Editing a minibinder along the edge of an archaeal protein

The starting design is an 81-residue minibinder modelled against an HTH arsR-type domain-containing protein from Euryarchaeota. Its second strand runs alongside a target strand, joined by backbone hydrogen bonds, while its helix rests against a target helix.

Target sequence: MSDKESLMKLCKTLGRKKRVDVLDKLSSGSCRNVEIARTLDLDRTRVSEALSELTDARLVVKFERDAIIGEKHTLYVATPFGGEVLGISEKLGRLRESFPGTVLDFGDGVAYILKYYMEIDALEVAHETVMTRKGRKVSLEIMREPCEKKNCEITCDPIIKNVVRKFGKIDKYERGPVGGKCCFGVTFWYKEQKG

Starting design: MISRVRMRIYRVDTDASGRETRTLVVRDTFNDDRPNIADYAERLLREPMGFVPDGPPGSGRYVRPDPANPGRRYEAEVEPD

A model of the two together, with the target as the first chain:
């Protein structure tokens, strides 16, 4: 299954009514169907349908446990994958709110998008940005406090390159420590966007 | 012609005694050959970042409260060349 097909299937699953709410409830702890139904004010049939679809998508898992009274209970809990999916959807919502109705010129908008994906847009991480734009050529440098993530080759590097490539052609990309901080530099030619 | 705009954002924390500490958290410099670069910096503060003007019109000063952290606010300064 291609990455595009996997994304489409995930979006179909989560786009149905209340599915995200059910997943969110299960990310904080395991629950029985009746507990989910009570918390979300849904009937148990609709919760059962949601749980079946979420389980099929590997966003939740079910297991059985002996009850204090009666027989056994079927419990559901979000998988680690389900938790990560919630985190991605939250970030997408924040990005949409951060740019409501704003038509950003290319360089300025790219800087804010990069800060969002580097998780420094919320102002908890001290940083400095220098942007220079002349015509279609943009030079962007971001210097930030070091993060605890150490796999820059599979985190920040692909993020920066993939984001910038949607807006232009990269001329130069550099990353390295400067005075005990992380410095990222990218120079690119803005791609004319028509249509 | 290249114009320069500098933007600074400070985190202001107030302790129990009312003493304020002001910490620089963002220092951005925009060098741009477009005539409206200061307007873009202001738009970025107001729209995605939620700052509001704090002072006389044209002063380049902005503020954003932090309702989740009652002793904290953010102040921004925009300085065109």
């Amino acid at each position: 299954m291609s990455d595009k097909e996997s994304l489409m299937k995930l979006c179909k699953t989560l786009g149905r009514k209340k599915r995200v709410d059910v997943l969110d409830k299960l990310s904080s702890g395991s629950c029985r169907n009746v507990e989910i139904a009570r918390t979300l004010d849904l009937d148990r049939t609709r919760v059962s349908e949601a749980l079946s679809e979420l389980t099929d998508a590997r966003l939740v898992v079910k297991f059985e446990r002996d009850a204090i009274i009666g027989e056994k209970h079927t419990l559901y809990v979000a998988t680690p994958f389900g938790g990560e999916v919630l985190g991605i959807s939250e970030k997408l919502g924040r990005l949409r709110e951060s740019f409501p109705g704003t038509v950003l010129d290319f360089g300025d908008g790219v800087a804010y998008i990069l800060k969002y994906y580097m998780e420094i847009d919320a102002l908890e991480v001290a940083h400095e940005t220098v942007m220079t734009r002349k015509g279609r050529k943009v030079s962007l440098e971001i210097m930030r406090e070091p993060c605890e993530k150490k796999n820059c080759e599979i985190t920040c590097d692909p993020i920066i390159k993939n984001v910038v490539r949607k807006f232009g052609k990269i001329d130069k990309y550099e990353r390295g420590p400067v005075g005990g901080k992380c410095c990222f530099g990218v120079t690119f030619w803005y791609k004319e966007q028509k249509g | 012609m290249i114009s320069r705009v500098r933007m600074r954002i400070y985190r202001v924390d107030t302790d129990a005694s009312g003493r304020e500490t002001r910490t620089l958290v963002v220092r951005d410099t925009f060098n741009d050959d477009r005539p409206n670069i200061a307007d873009y910096a202001e738009r970025l503060l107001r729209e995605p970042m939620g700052f509001v003007p704090d002072g006389p019109p044209g002063s380049g000063r902005y503020v954003r409260p932090d309702p989740a952290n009652p002793g904290r606010r953010y102040e921004a300064e925009v300085e065109p060349d």

Residues numbered up to 81 here are the binder's, and all higher numbers are the target's. The paired strands run from V25 to D33 and from H127 to R133, while the binder's helix meets D108 and Y112. All structures, and all judgments of whether binding rises, falls or holds, are computed rather than measured. Each candidate edits the reference, meaning the best design so far, and is discarded unless it replaces it.

The first candidate combines I2F, R27Q, Y40F and L44Y. In the reference, I2 touches K134, R27 lies against E128, Y40 grazes D108, and L44 contacts D108 and Y112. The computed verdict is that this is probably a worse binder. F2 stays on K134, F40 settles on D108, and Y44 hydrogen-bonds to K115. Q27 keeps its backbone bonds but leaves E128, so losing a positive charge near that acid may contribute.

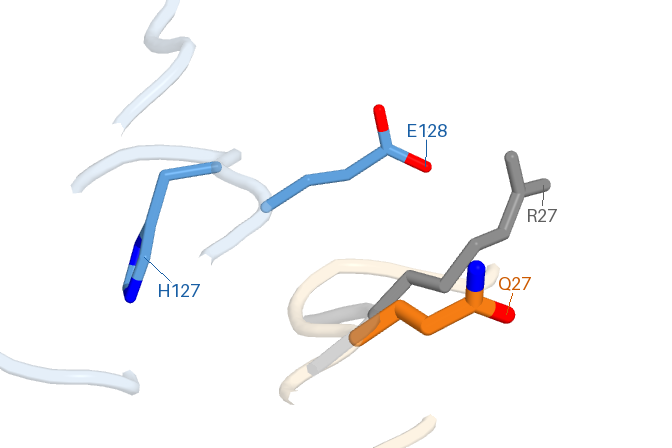
R27Q beside the target's H127 and E128, with the old side chain gray, the new one orange and target residues blue. Each close-up shows one of several predicted models, with close polar atoms joined by dashes; the text goes by what most predictions agree on, which may be fewer bonds.

Next come N31D, R34A, M49D and R64P. N31 hydrogen-bonds to T132, R34 forms a salt bridge with D108, M49 rests on Y112 and L123, and R64 brushes L123. With these in place, the binder is predicted to underperform the reference badly. No reliable pose emerges. Plausible costs include the lost salt bridge, a charge against nonpolar surface, and a proline disrupting a strand.

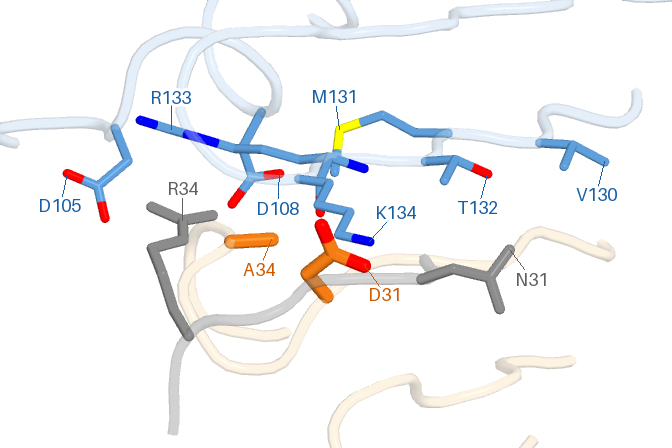
N31D and R34A overlaid on the earlier pose, near the target's D108, T132 and R133.

R27M, R34K and R43E alter the arginines that meet E128, pair with D108 and skim T102 and V103, respectively. This variant is modelled as a far worse binder than the reference. M27 still touches E128, but K34 loses the salt bridge while staying near the positive R133, and E43 makes no lasting contact. Taking positive charge away from these acidic patches is a likely problem.

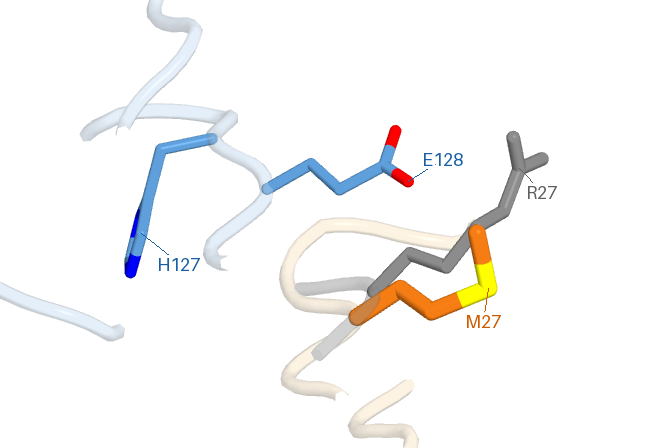
R27M beside the target's H127 and E128.

Another candidate carries I9A, E47R and R64H. I9 leans on L123, E47 hydrogen-bonds to T102, and R64 only just reaches L123. The prediction is a large affinity loss. The model cannot place the binder with confidence, leaving no contacts to explain why, though alanine offers L123 less nonpolar surface.

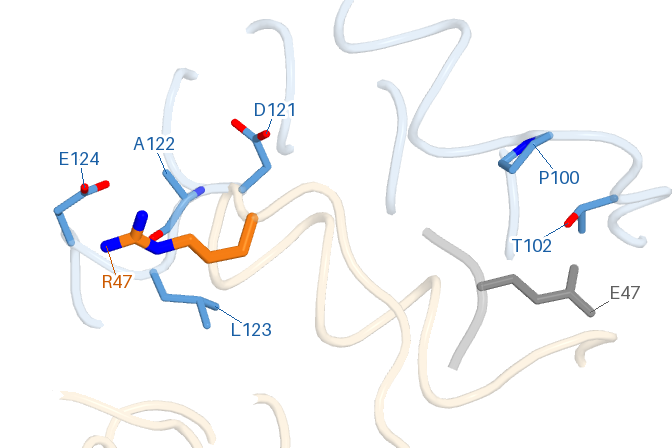
E47R overlaid on the earlier pose, with the target's P100, T102 and L123.

I2D, F30H, R34K and E47K replace residues touching K134, M131, D108 and T102, in that order. The computed verdict is probably a much worse binder. Again there is no dependable pose. Histidine is a more polar neighbour for M131, and R34K has appeared in a large drop before, but neither edit is isolated.

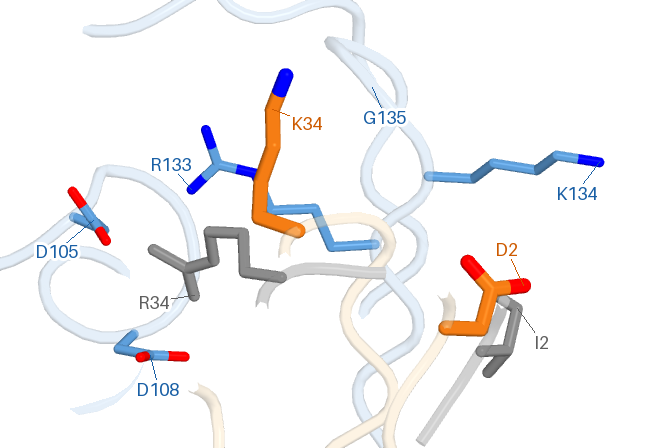
R34K and I2D overlaid on the earlier pose, near the target's D108, R133 and K134.

The next set is V25T, F30I and R43W. V25 pairs its backbone with H127, F30 lies on M131, and R43 skims T102 and V103. So edited, the binder is predicted to underperform the reference. T25 keeps its pairing, but the pose shifts: W43 lands on S98, F99 and P100, I30 trades M131 for D108, and R34 loses its salt bridge. The new packing apparently fails to repay what is displaced.

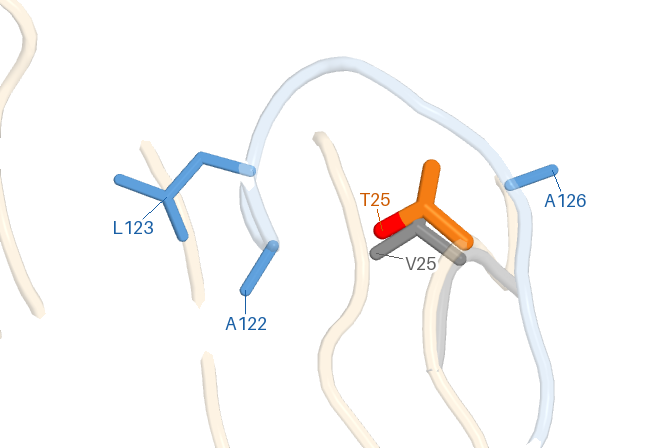
V25T near the target's A122, L123 and A126.

Y40T, L44Q and Y74G follow. Y40 grazes D108, L44 sits against D108 and Y112, and Y74, on the fourth strand, touches L123. This variant is modelled as a better binder, and it becomes the reference. T40 rests on F106, while Q44 and G74 make only glancing contact. R11 and V25 now meet L123 in place of I9 and M49, and R11 hydrogen-bonds to its backbone. Less bulk may let the partners settle together differently, though the three edits share the credit.

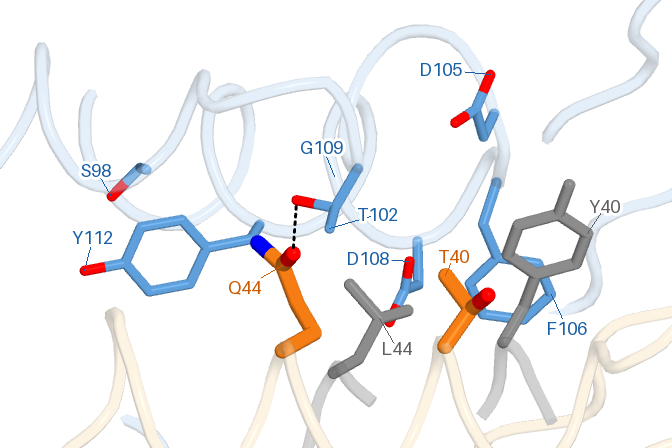
L44Q and Y40T facing the target's F106, D108, G109 and Y112.

On that design come V26S, T29L and T40L. V26 nestles against A122 and H127, T29 pairs with the backbone of T129 and M131, and T40 touches F106. The prediction is an affinity loss. S26 hydrogen-bonds to H127 but leaves A122, both leucines keep the old contacts, and D28 loses its bond to the T129 backbone. Valine and threonine favor strand geometry, so replacing both may loosen the pairing.

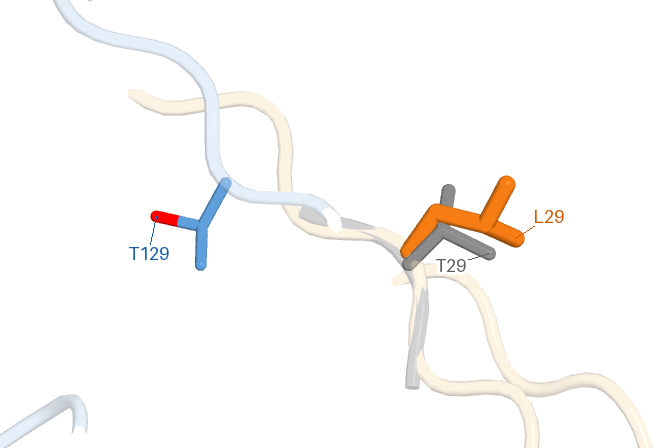
T29L beside the target's T129.

V26M, D33P and R34W edit both ends of the paired strand. V26 touches A122 and H127, D33 bonds to the backbone of R133 and G135, and R34 now has a salt bridge with D105. The computed verdict is probably a far worse binder. No credible pose is found. Proline cannot donate a backbone hydrogen bond and tryptophan cannot form a salt bridge, so that end may come unfastened.

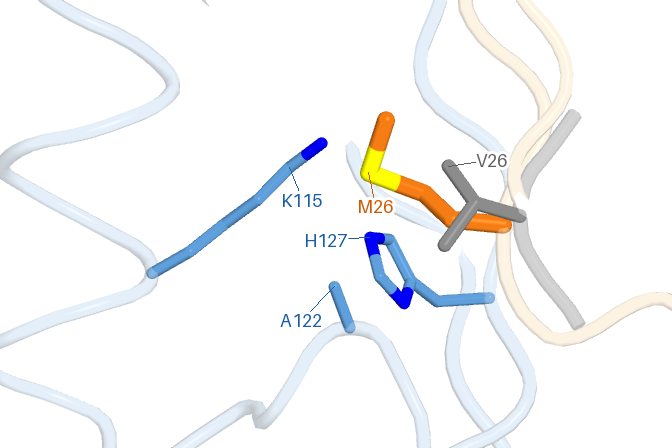
V26M overlaid on the earlier pose, near the target's K115, A122 and H127.

Next are I2A, E20S, T40L and G74Y. I2 touches K134, E20 has no stable contact, T40 lies on F106, and G74 just brushes L123. With these edits, the binder is predicted to underperform the reference. A2 loses K134 and L40 merely grazes D105. The restored Y74 meets L123 and hydrogen-bonds to E124, but R11 swaps L123 for a salt bridge with E124, and V26 leaves A122. Returning bulk to positions 40 and 74 may undo the earlier fit.

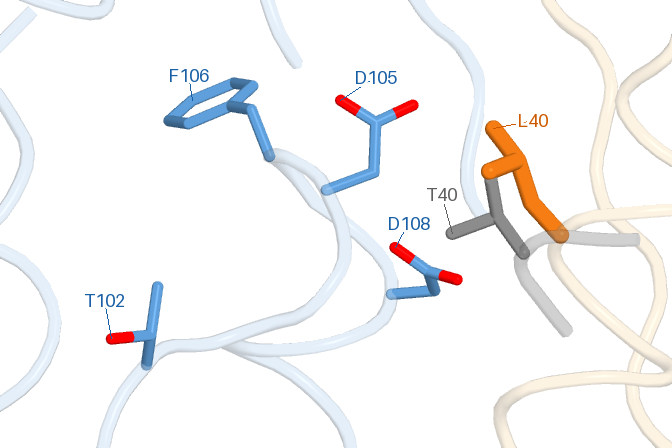
T40L near the target's D105, F106 and D108.

N31E, Q44F and R72E replace a hydrogen-bond partner of T132, a light contact with the target helix, and a salt-bridge partner of E124. The variant is modelled as a worse binder than the reference. F44 packs against V103, G109 and Y112, but P48 leaves Y112. E31 loses the T132 hydrogen bond and E72 disengages. The added packing seems insufficient to offset those losses.

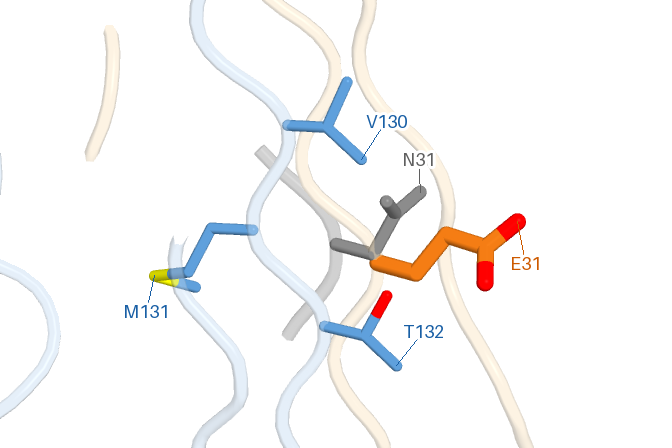
N31E beside the target's V130, M131 and T132.

Then come M7I, M49Q and R72G. M7 has no lasting target contact, M49 rests on Y112, and R72 pairs with E124. The prediction is an affinity gain, and all three edits carry forward. Q49 stays on Y112, while I7 and G72 remain clear of the target. T40 gains D108, and D66 replaces R11 against L123. These contacts do not clearly explain the gain, but the E124 salt bridge looks dispensable.

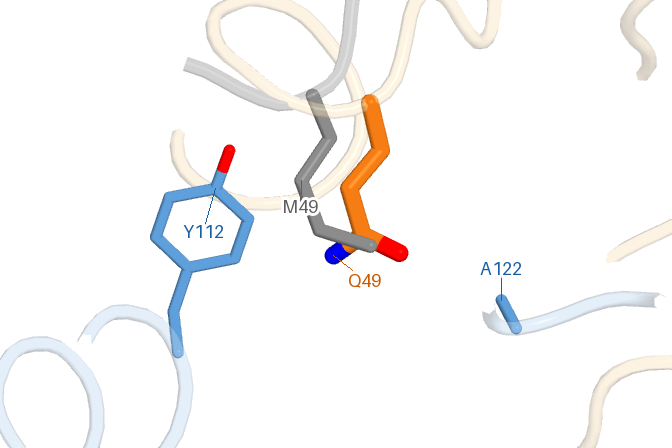
M49Q near the target's Y112 and A122.

F30L, R34Y and Q44F are tried on this reference, where F30 covers D108 and M131, R34 touches F106 and R133, and Q44 meets D108. The computed verdict is probably a much worse binder. The pose moves, L30 hardly reaches M131, Y34 keeps only R133, and F44 lands on A111. Contacts with L123 and D108 are lost elsewhere. A smaller residue at 30 and a bulkier one at 44 may together unseat the binder.

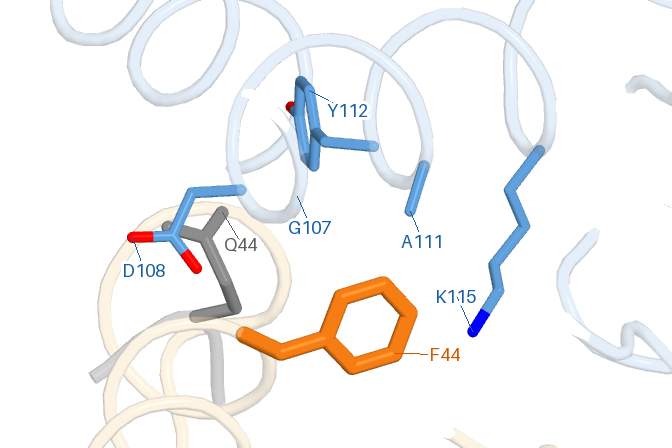
Q44F near the target's D108, A111 and Y112, with the old binder overlaid on the new pose.

The following candidate has Y10F, V26I and Q44E. Y10 skims L123, V26 contacts A122 and H127, and Q44 lies on D108. With these in place, the binder is predicted to fall far below the reference. F10 changes little, I26 loses A122, and E44 puts a negative charge beside D108. Repulsion is a likely cause, as glutamate is almost the same shape as glutamine.

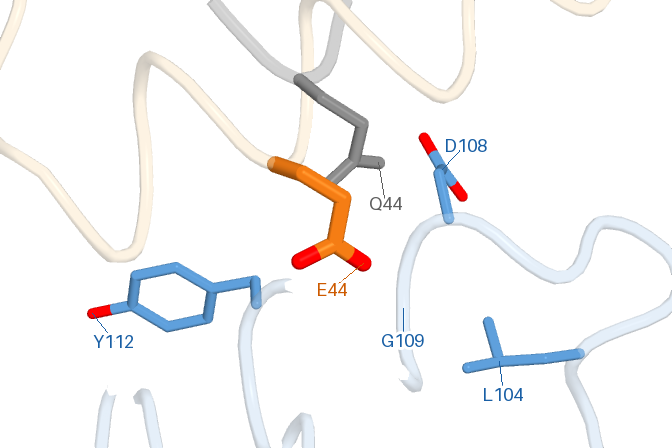
Q44E facing the target's D108, G109 and Y112.

E47I, P48G, F51M and G72R come next. P48 lies on Y112 and hydrogen-bonds to it through the backbone, while E47, F51 and G72 have no persistent contacts. This variant is modelled as a better binder and takes over as the reference. I47 packs against L95 and Y112, G48 largely withdraws, and M51 stays clear. R72 regains its salt bridge with E124, and T40 hydrogen-bonds to D108. Putting a nonpolar side chain on nonpolar surface plausibly helps, although I47 is never tested alone.

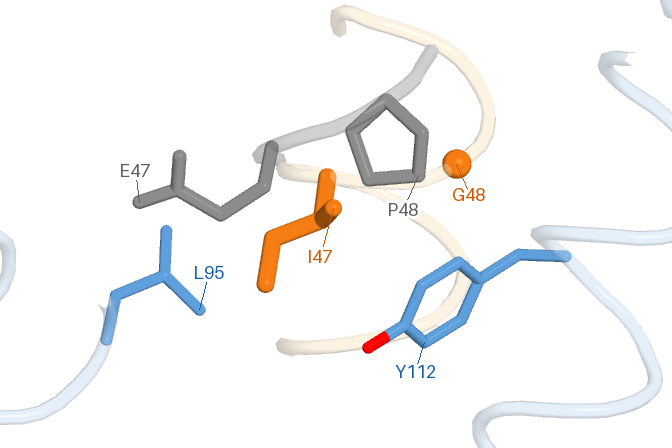
E47I and P48G beside the target's L95 and Y112, with the old binder overlaid on the new pose.

Another set is V25I, R27M, D28E and Q44L. V25 pairs with H127, R27 now has a salt bridge with E128, D28 engages K115 and T129, and Q44 hydrogen-bonds to the D108 backbone. The prediction is a large affinity loss. No trustworthy pose results. Methionine and leucine cannot make those polar side-chain contacts, and glutamate may be too long for the place D28 fills.

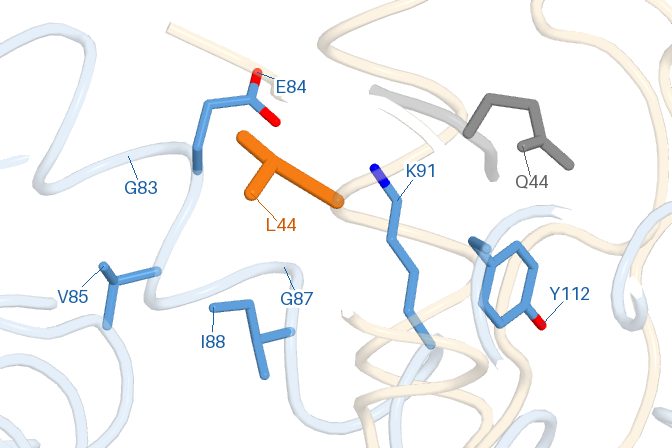
Q44L overlaid on the earlier pose, with the target's I88, K91 and Y112.

R27I, E42Y, R46L and P53E replace the partner of E128 and three residues with no regular target contact. The computed verdict is probably a far worse binder. I27 touches E128 without a salt bridge, Y42 grazes D108, and L46 and E53 stay clear. The pose shifts, costing hydrogen bonds from D28 and T40. As with the other uncharged replacements for R27, the missing charge is a reasonable suspect.

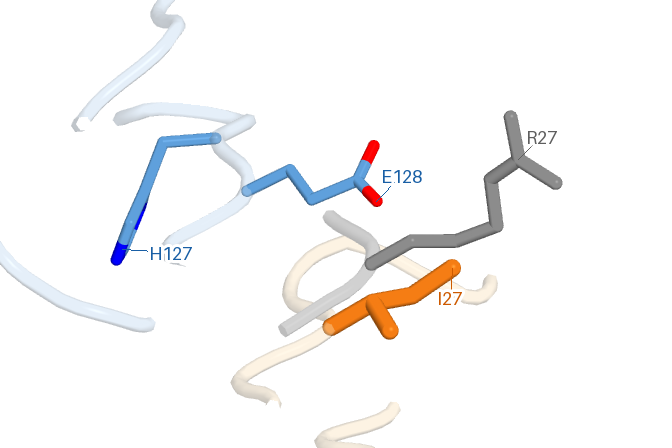
R27I beside the target's H127 and E128.

The best design overall is the one made by E47I, P48G, F51M and G72R. It differs from the start by M7I, Y40T, L44Q, E47I, P48G, M49Q, F51M and Y74G, with R72 restored. It is predicted to bind far better than the start, with a confidently modelled interface.

Final design: MISRVRIRIYRVDTDASGRETRTLVVRDTFNDDRPNIADTAERQLRIGQGMVPDGPPGSGRYVRPDPANPGRRGEAEVEPD

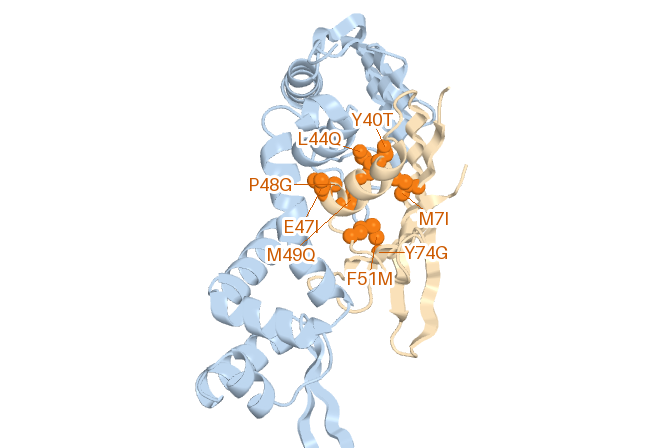
The final complex, with the target pale blue, the binder pale orange and side chains that differ from the start as orange spheres.

The predictions favor a binder that pairs residues 25 to 33 with the target's strand from H127 to R133. Along it, they favor a compact valine at 26 against A122 and H127, arginine at 27 for E128, aspartate at 28 for K115 and T129, phenylalanine at 30 over M131, and asparagine at 31 for T132. Every candidate replacing R34 is predicted to bind far worse, though its final contacts do not explain why.

On the binder's helix, the models prefer neutral polar residues near D108, a small threonine at 40 and glutamine at 44, with R43 supplying a salt bridge and a nonpolar I47 covering L95 and Y112. Around the target's loop, R11 meets L123, R64 pairs with D121, and R72 makes an apparently optional bridge to E124. The predictions discourage acid beside D108, bulk at 40, 44 and 74, proline in the paired stretch, and uncharged residues at 27. Because the edits always come in groups, each of these preferences remains an inference.